# Editing a nanobody against a bacteriocin immunity protein

The target is a bacteriocin immunity protein from Secundilactobacillus kimchicus.

Target sequence: MEVTKEQLNQLVDKAVEEKLSAMVDKPKRPREWTKLSQEIENHLSHFGNPDAYQLKNSINTILRIKLHVRNVYQINSSNINEARKIVQGLLNTI

Starting nanobody, numbered sequentially along the chain: DVQLQASGGGSVQAGGSLRLSCVASQNISDFDIVGWYRQVPGSQRERVALIIEGFPFYAGSVEGRFTISRDNAKNSIYLQMNNLKPEDSAVYYCRAIADGDYWGQGTQVTVSS

Structure prediction before any mutation:
């Protein structure tokens, strides 16, 4: 999907704004999520930006919804196995 | 909290290269966004290059010439700047966003004609 330079700038600005807003009460990033997140990033890298980033955001959203968590930083030892199954299913379709 | 130390600036002729480094006092894998901004006196800081969720994004004016990277083992963020132009002259600041919004002290880049 092709995006304009303006749309890309808006995407980046929104991403920064969202992360700045979310840093209040943000838990420490779990090791389990860090490892899974890096695996997702590695798998998506060949799509190129912005598609890779947008796919990562979509996966994060689906994980939050299916695991009933507010933030992917709540993916830890208690739910990592379910998270990995969801990610594997999603990555198989793209 | 988090300290960011920027280095690698200097003076270079147009067409030259520089590599900026930013060392963090804690694990950079904990940051959602890391990257570089720059500021010319009298102007606002502008984005140069960011890594967001592991994916790099560049300002249009530097795309193809600059490359951002990070090395988690060294807690370092890099900016490789090739084919430098006089308009790239600025103070370059690293930034990291996680549980807070952290900035480095800046490093001067001066590109002469």
């Amino acid at each position: 999907m092709e995006v304009t330079k303006e749309q890309l700038n808006q995407l980046v600005d929104k991403a920064v704004e969202e992360k700045l807003s979310a840093m209040v009460d943000k838990p420490k990033r779990p090791r389990e999520w860090t490892k899974l997140s890096q695996e997702i990033e590695n798998h998506l890298s060949h799509f190129g930006n912005p598609d890779a980033y947008q796919l990562k955001n979509s996966i994060n959203t689906i994980l939050r919804i299916k695991l009933h968590v507010r933030n992917v930083y709540q993916i830890n030892s208690s739910n990592i196995n379910e998270a990995r199954k969801i990610v594997q299913g999603l990555l198989n379709t793209i | 909290d988090v300290q960011l130390q920027a280095s690698g600036g200097g003076s270079v002729q147009a067409g030259g290269s520089l590599r900026l480094s930013c060392v963090a006092s804690q694990n950079i894998s904990d940051f959602d966004i890391v990257g570089w901004y720059r500021q010319v006196p009298g102007s606002q800081r502008e984005r140069v290059a960011l890594i967001i969720e592991g994916f790099p994004f560049y300002a249009g004016s530097v795309e193809g010439r600059f490359t951002i990277s990070r090395d988690n083992a060294k807690n370092s963020i890099y900016l490789q700047m090739n084919n430098l132009k006089p308009e790239d002259s600025a103070v370059y600041y690293c930034r990291a966003i996680a549980d807070g919004d952290y900035w480095g002290q800046g490093t001067q880049v001066t590109v002469s004609s």

All structures and effects on binding described here are computational predictions, not measurements.

1. A98Y makes the nanobody a better predicted binder. The original alanine in CDR3 only grazes the target's M23 and K26. Tyrosine lies against the target's K26, R29 and Y73 and hydrogen bonds to the backbone at P27 and R29. A large ring with a polar tip seems well suited to this loop, which offers both long side chains and free backbone groups. The edit is carried forward.

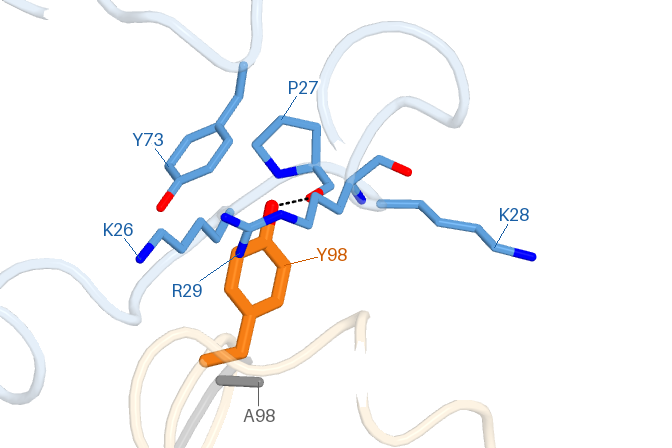
A98Y beside the target's K26, P27, R29 and Y73, with the old side chain gray, the new one orange and target residues blue. Only one of the repeated predictions is pictured each time, with dashes for its possible hydrogen bonds; some don't hold up in repeat predictions, and the text doesn't count them.

2. S29N+P56Y is expected to reduce affinity. In CDR1, asparagine gives up serine's faint contacts, while in CDR2, tyrosine keeps proline's backbone hydrogen bond to the target's N49. Elsewhere, the binder's D32 and E53 lose salt bridges to the target's K19 and K56, respectively. Those losses may explain the decline, though either edit could be behind them. Neither is kept.

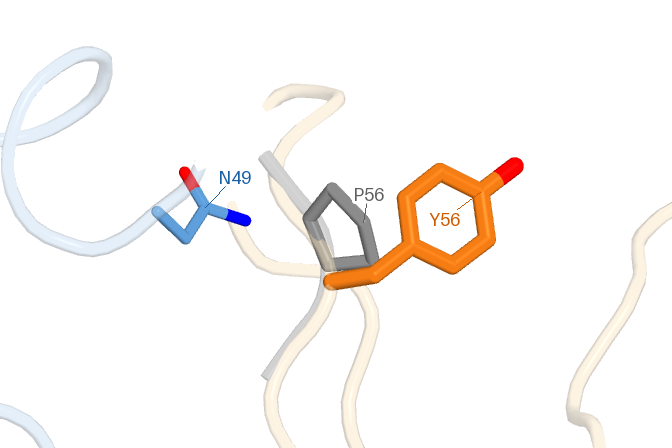
P56Y next to the target's N49.

3. With I33P+G100E, predicted affinity falls sharply. The CDR1 isoleucine rests on the target's V16 and K19, whereas proline reaches only K19, and the neighboring D32 loses its salt bridges to the target's K26 and R29. Glutamate in CDR3, like the glycine before it, only brushes the target's M23. Proline may distort CDR1, but its effect is not isolated, and the pair is dropped.

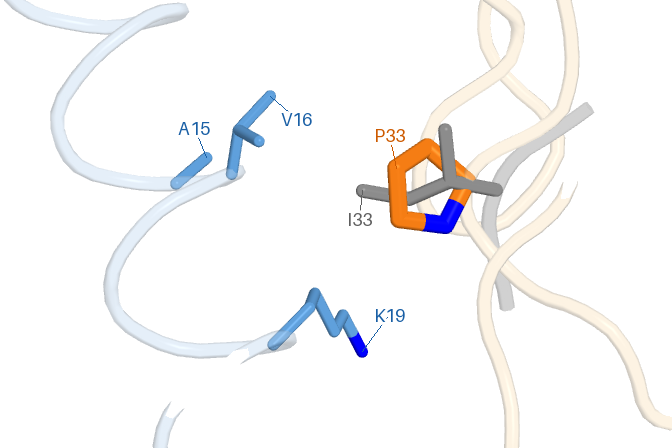
I33P with the target's A15, V16 and K19.

4. E53D+F57L gives a far poorer predicted binder. In the best design so far, these CDR2 residues do different jobs: E53 forms salt bridges with the target's K19 and K56, and F57 sits against its L8, L11, V12, N49 and Y53. The variant cannot be placed reliably on the target. Aspartate may be too short to span both lysines, leucine may cover too little surface, or both.

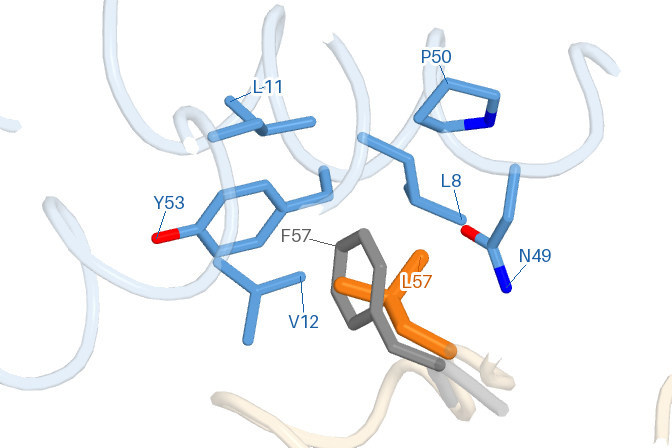
F57L among the target's L8, L11, V12, N49 and Y53.

5. I97Y is expected to reduce affinity greatly. This CDR3 isoleucine nestles against the target's K19, L20 and M23, a largely hydrophobic surface once the lysine's carbon chain is counted. With tyrosine, no dependable binding mode emerges, which suggests that the site cannot accommodate a bulky ring. I97 stays.

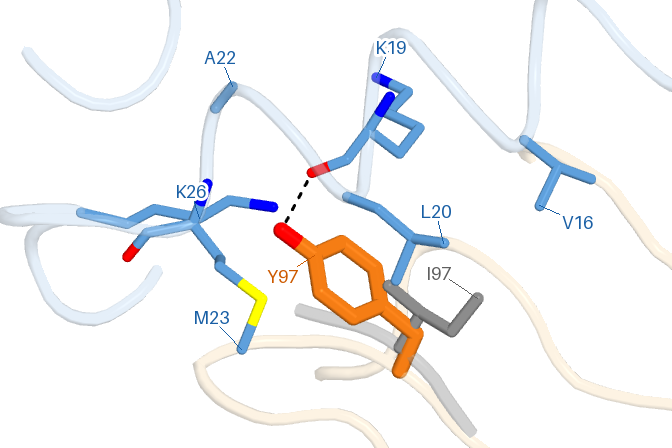
I97Y near the target's K19, L20 and M23.

6. F55K also yields a much poorer predicted binder. The CDR2 phenylalanine lies across the target's E41, L44, A52, Y53 and K56, and the lysine variant's position on the target is uncertain. Although E41 could offer a salt bridge, lysine removes a broad nonpolar face and would bring positive charge near the target's K56. The ring is probably worth more here than a possible ion pair.

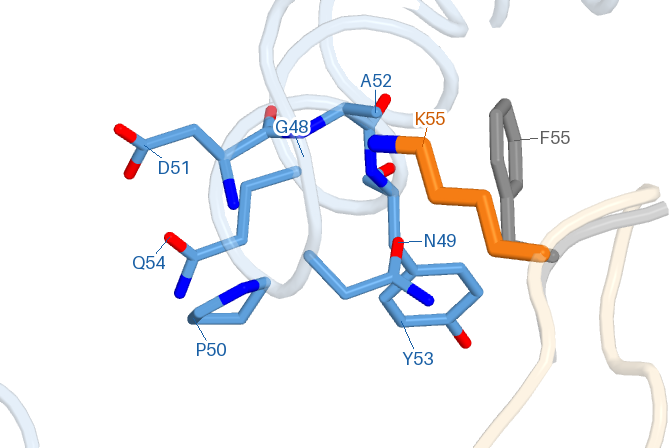
F55K near the target's N49, A52 and Y53, with the variant laid onto the earlier design's pose.

7. N27H+I97V leaves predicted affinity about the same. The CDR1 asparagine has only a glancing contact with the target's R31, and histidine makes no lasting one. Valine still meets the target's K19, L20 and M23, so position 97 appears to accept a slightly smaller branched side chain, in contrast to tyrosine. With no clear gain, the best design so far still carries only A98Y.

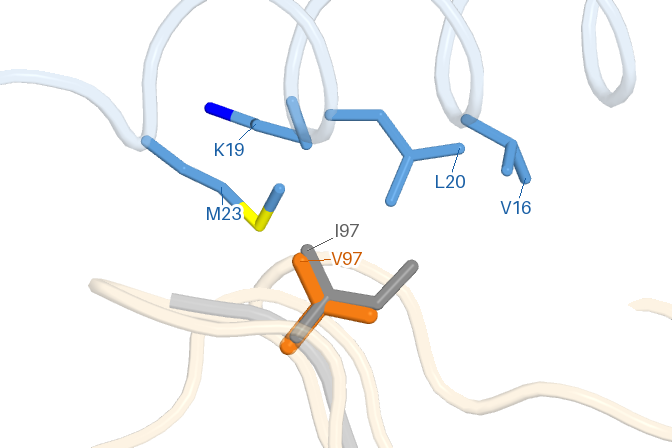
I97V against the target's V16, K19, L20 and M23.

8. F57Y is expected to cause a large drop in affinity. The edit adds just a hydroxyl to the ring that contacts the target's L8, L11, V12, N49 and Y53, yet the complex no longer has a well-defined arrangement. A plausible reading is that this snug, mostly hydrophobic site has neither room nor a hydrogen-bonding partner for the extra group. Phenylalanine is retained.

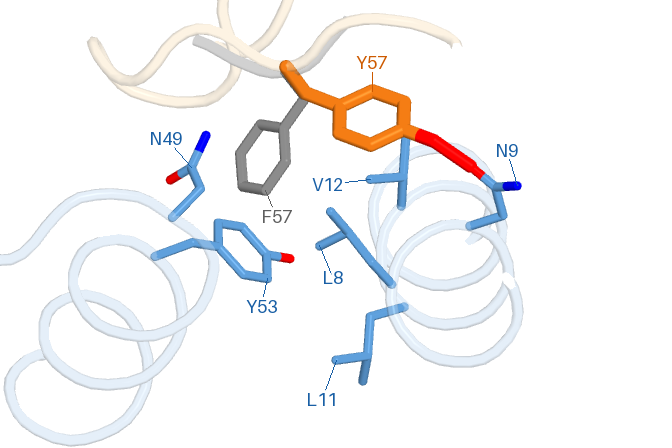
F57Y facing the target's L8, L11, V12, N49 and Y53.

9. The I33D variant is a far poorer predicted binder. Isoleucine covers the target's V16 and K19, while the aspartate variant finds no convincing fit. The nearby lysine might seem to invite an acid, but burying a charge against valine is costly. Together with the proline trial, this suggests that position 33 needs enough nonpolar bulk to reach V16.

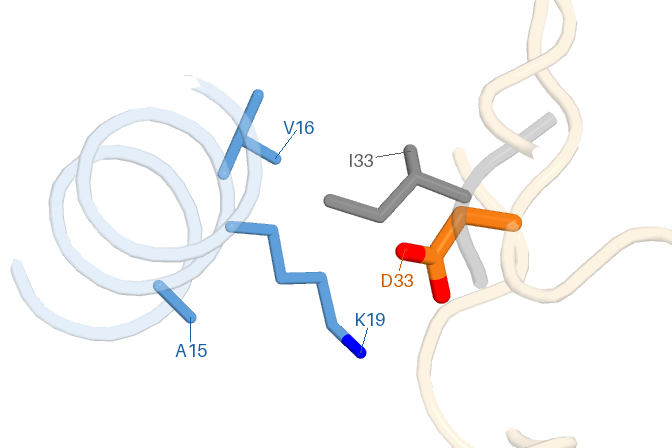
I33D beside the target's A15, V16 and K19.

10. D32E+Y98A is expected to reduce affinity substantially. Glutamate in CDR1 keeps aspartate's salt bridges to the target's K19 and K26 and its hydrogen bond to Y73, but loses the bridge to R29. Alanine undoes the first trial, giving up tyrosine's packing and hydrogen bonds along the target's loop. That reversal probably accounts for part of the loss, leaving the effect of D32E itself unresolved. Both edits are discarded.

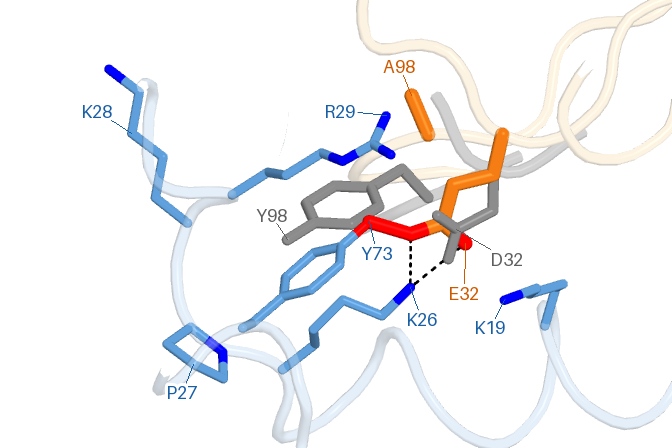
D32E and Y98A with the target's K19, K26, P27, R29 and Y73.

11. S29T+D30Y is expected to enhance affinity. Both original CDR1 residues sit at the fringe of the interface. Threonine now leans on the target's T34, and tyrosine settles against its P30 and T34 while making a backbone hydrogen bond to its Y73. The binder's D32 and Y98 give up some contact with the target's R29, but the added surface seems to outweigh this. Aromatic rings often pack well on proline, though the credit belongs to the pair. Both edits join A98Y in the best design so far.

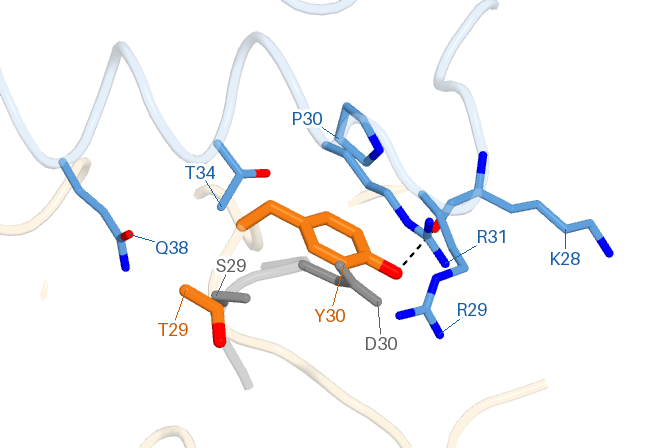
S29T and D30Y alongside the target's R29, P30, T34 and Q38.

12. L50W+I52F produces a much poorer predicted binder. In CDR2, L50 only skims the target's V12 and V16, while I52 fits against its V12, A15 and Y53. With both enlarged, the nanobody has no reliable placement. Two aromatic rings may overcrowd the face of this helix, although the trial cannot show whether one alone would fit.

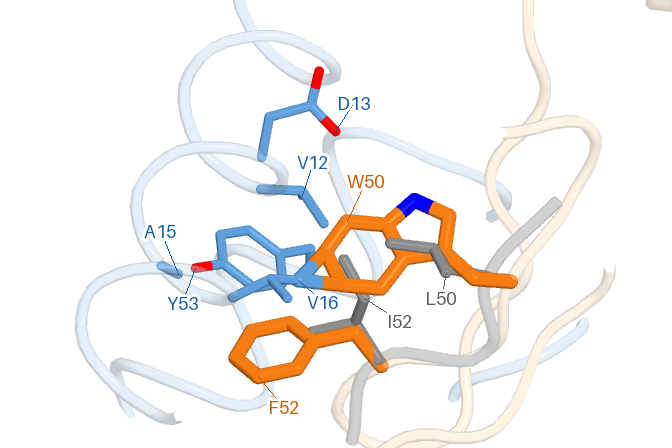
L50W and I52F opposite the target's V12, A15, V16 and Y53.

13. For F57V, the expected reduction in affinity is large. Valine is hydrophobic, but probably too small to replace a ring stretching from the target's L8, L11 and V12 to its N49 and Y53, and the binding mode becomes uncertain. Taken with F57Y, this points to a site that is selective for shape as well as nonpolar character.

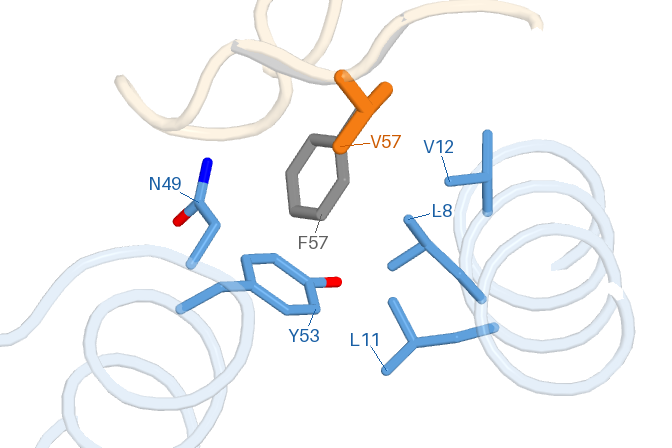
F57V near the target's L8, L11, V12 and Y53, with the variant laid onto the earlier design's pose.

14. E53R makes the nanobody a far poorer predicted binder. Glutamate pairs with the target's K19 and K56 and rests on the target's Y53. Arginine reverses the charge between those lysines, likely turning attraction into repulsion, and no trustworthy complex results. The glutamate stays.

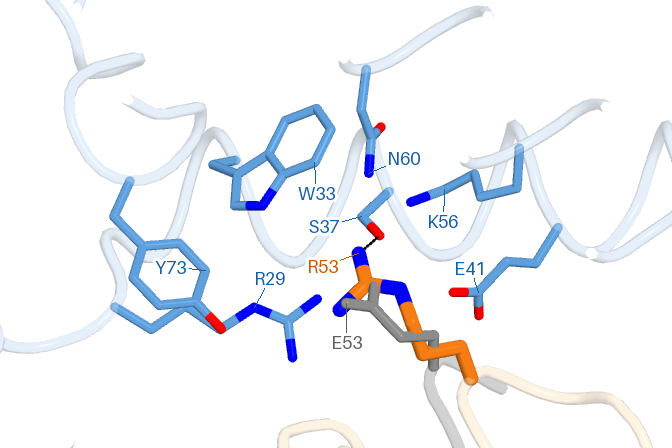
E53R with the target's E41, K56, N60 and Y73.

15. F57L+Y98T is expected to reduce affinity severely. The pair removes the CDR2 ring from the target's L8, L11 and V12 patch and the CDR3 ring from its K26, P27 and Y73, leaving the docking unresolved. Both smaller side chains probably cover less surface. Leucine at 57 has again been tested only alongside another edit, so its own cost is unknown.

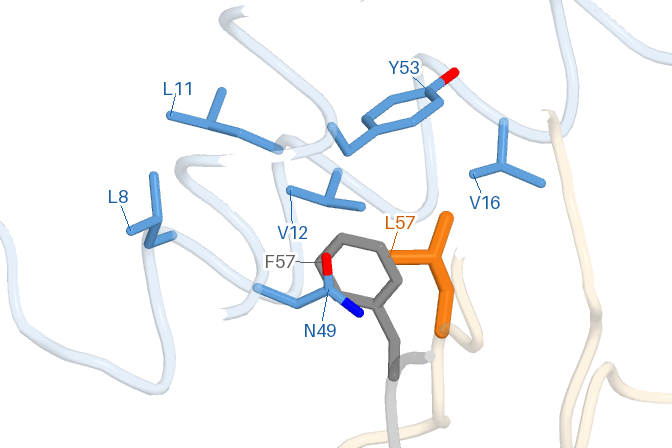
F57L by the target's L8, L11, V12, N49 and Y53.

16. F55A+Y98H is a much poorer predicted binder than the best design so far. Alanine strips away the ring that meets the target's E41, A52, Y53 and K56. Histidine remains aromatic, but may be too short to reproduce tyrosine's hydrogen bond to the target's P27 backbone. The variant has no credible placement, and the two effects cannot be separated. Neither edit is kept.

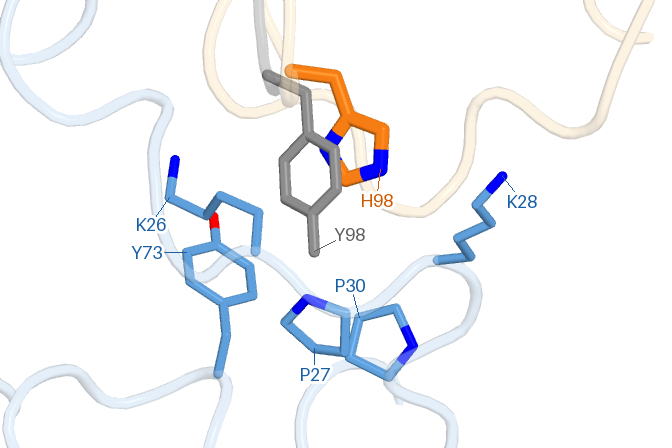
Y98H near the target's K26, P27 and Y73, with the variant laid onto the earlier design's pose.

The best design overall carries S29T+D30Y+A98Y. It is a far better predicted binder than the starting nanobody, and its interface is modelled with confidence.

Final sequence: DVQLQASGGGSVQAGGSLRLSCVASQNITYFDIVGWYRQVPGSQRERVALIIEGFPFYAGSVEGRFTISRDNAKNSIYLQMNNLKPEDSAVYYCRAIYDGDYWGQGTQVTVSS

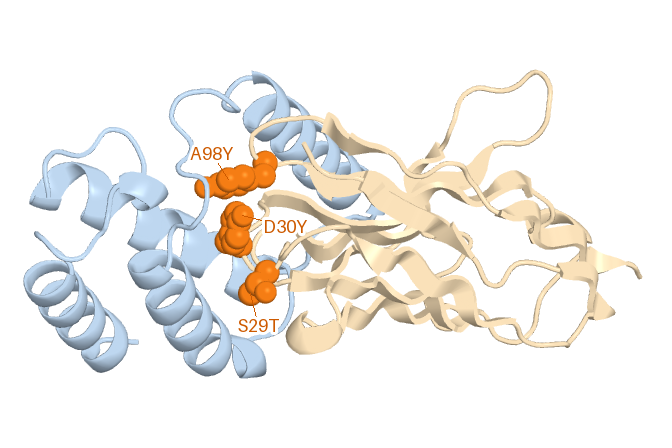
The final complex, with the target pale blue, the binder pale orange and the side chains changed by S29T+D30Y+A98Y as orange spheres.

For this target, the predictions favor a closely fitted hydrophobic core. The binder's F57 covers the target's L8, L11 and V12, and its F55 lies on the target's A52, Y53 and K56, with phenylalanine preferred at both. Branched aliphatic residues suit binder positions 33, 52 and 97, along the target helix from V12 to L20, and valine appears tolerated at 97. Around this core, the predictions favor acids at binder positions 32 and 53 to meet the target's K19, K26 and K56. The framework's R47 adds a salt bridge to the target's D13.

The predicted gains come from filling loosely contacted edges: Y98 against the target's K26, P27 and Y73, and T29 with Y30 against its P30 and T34. The predictions argue against charge at binder positions 33 or 55, a positive residue at 53, a hydroxyl or a small side chain at 57, a bulky ring at 97, and enlarging 50 and 52 together.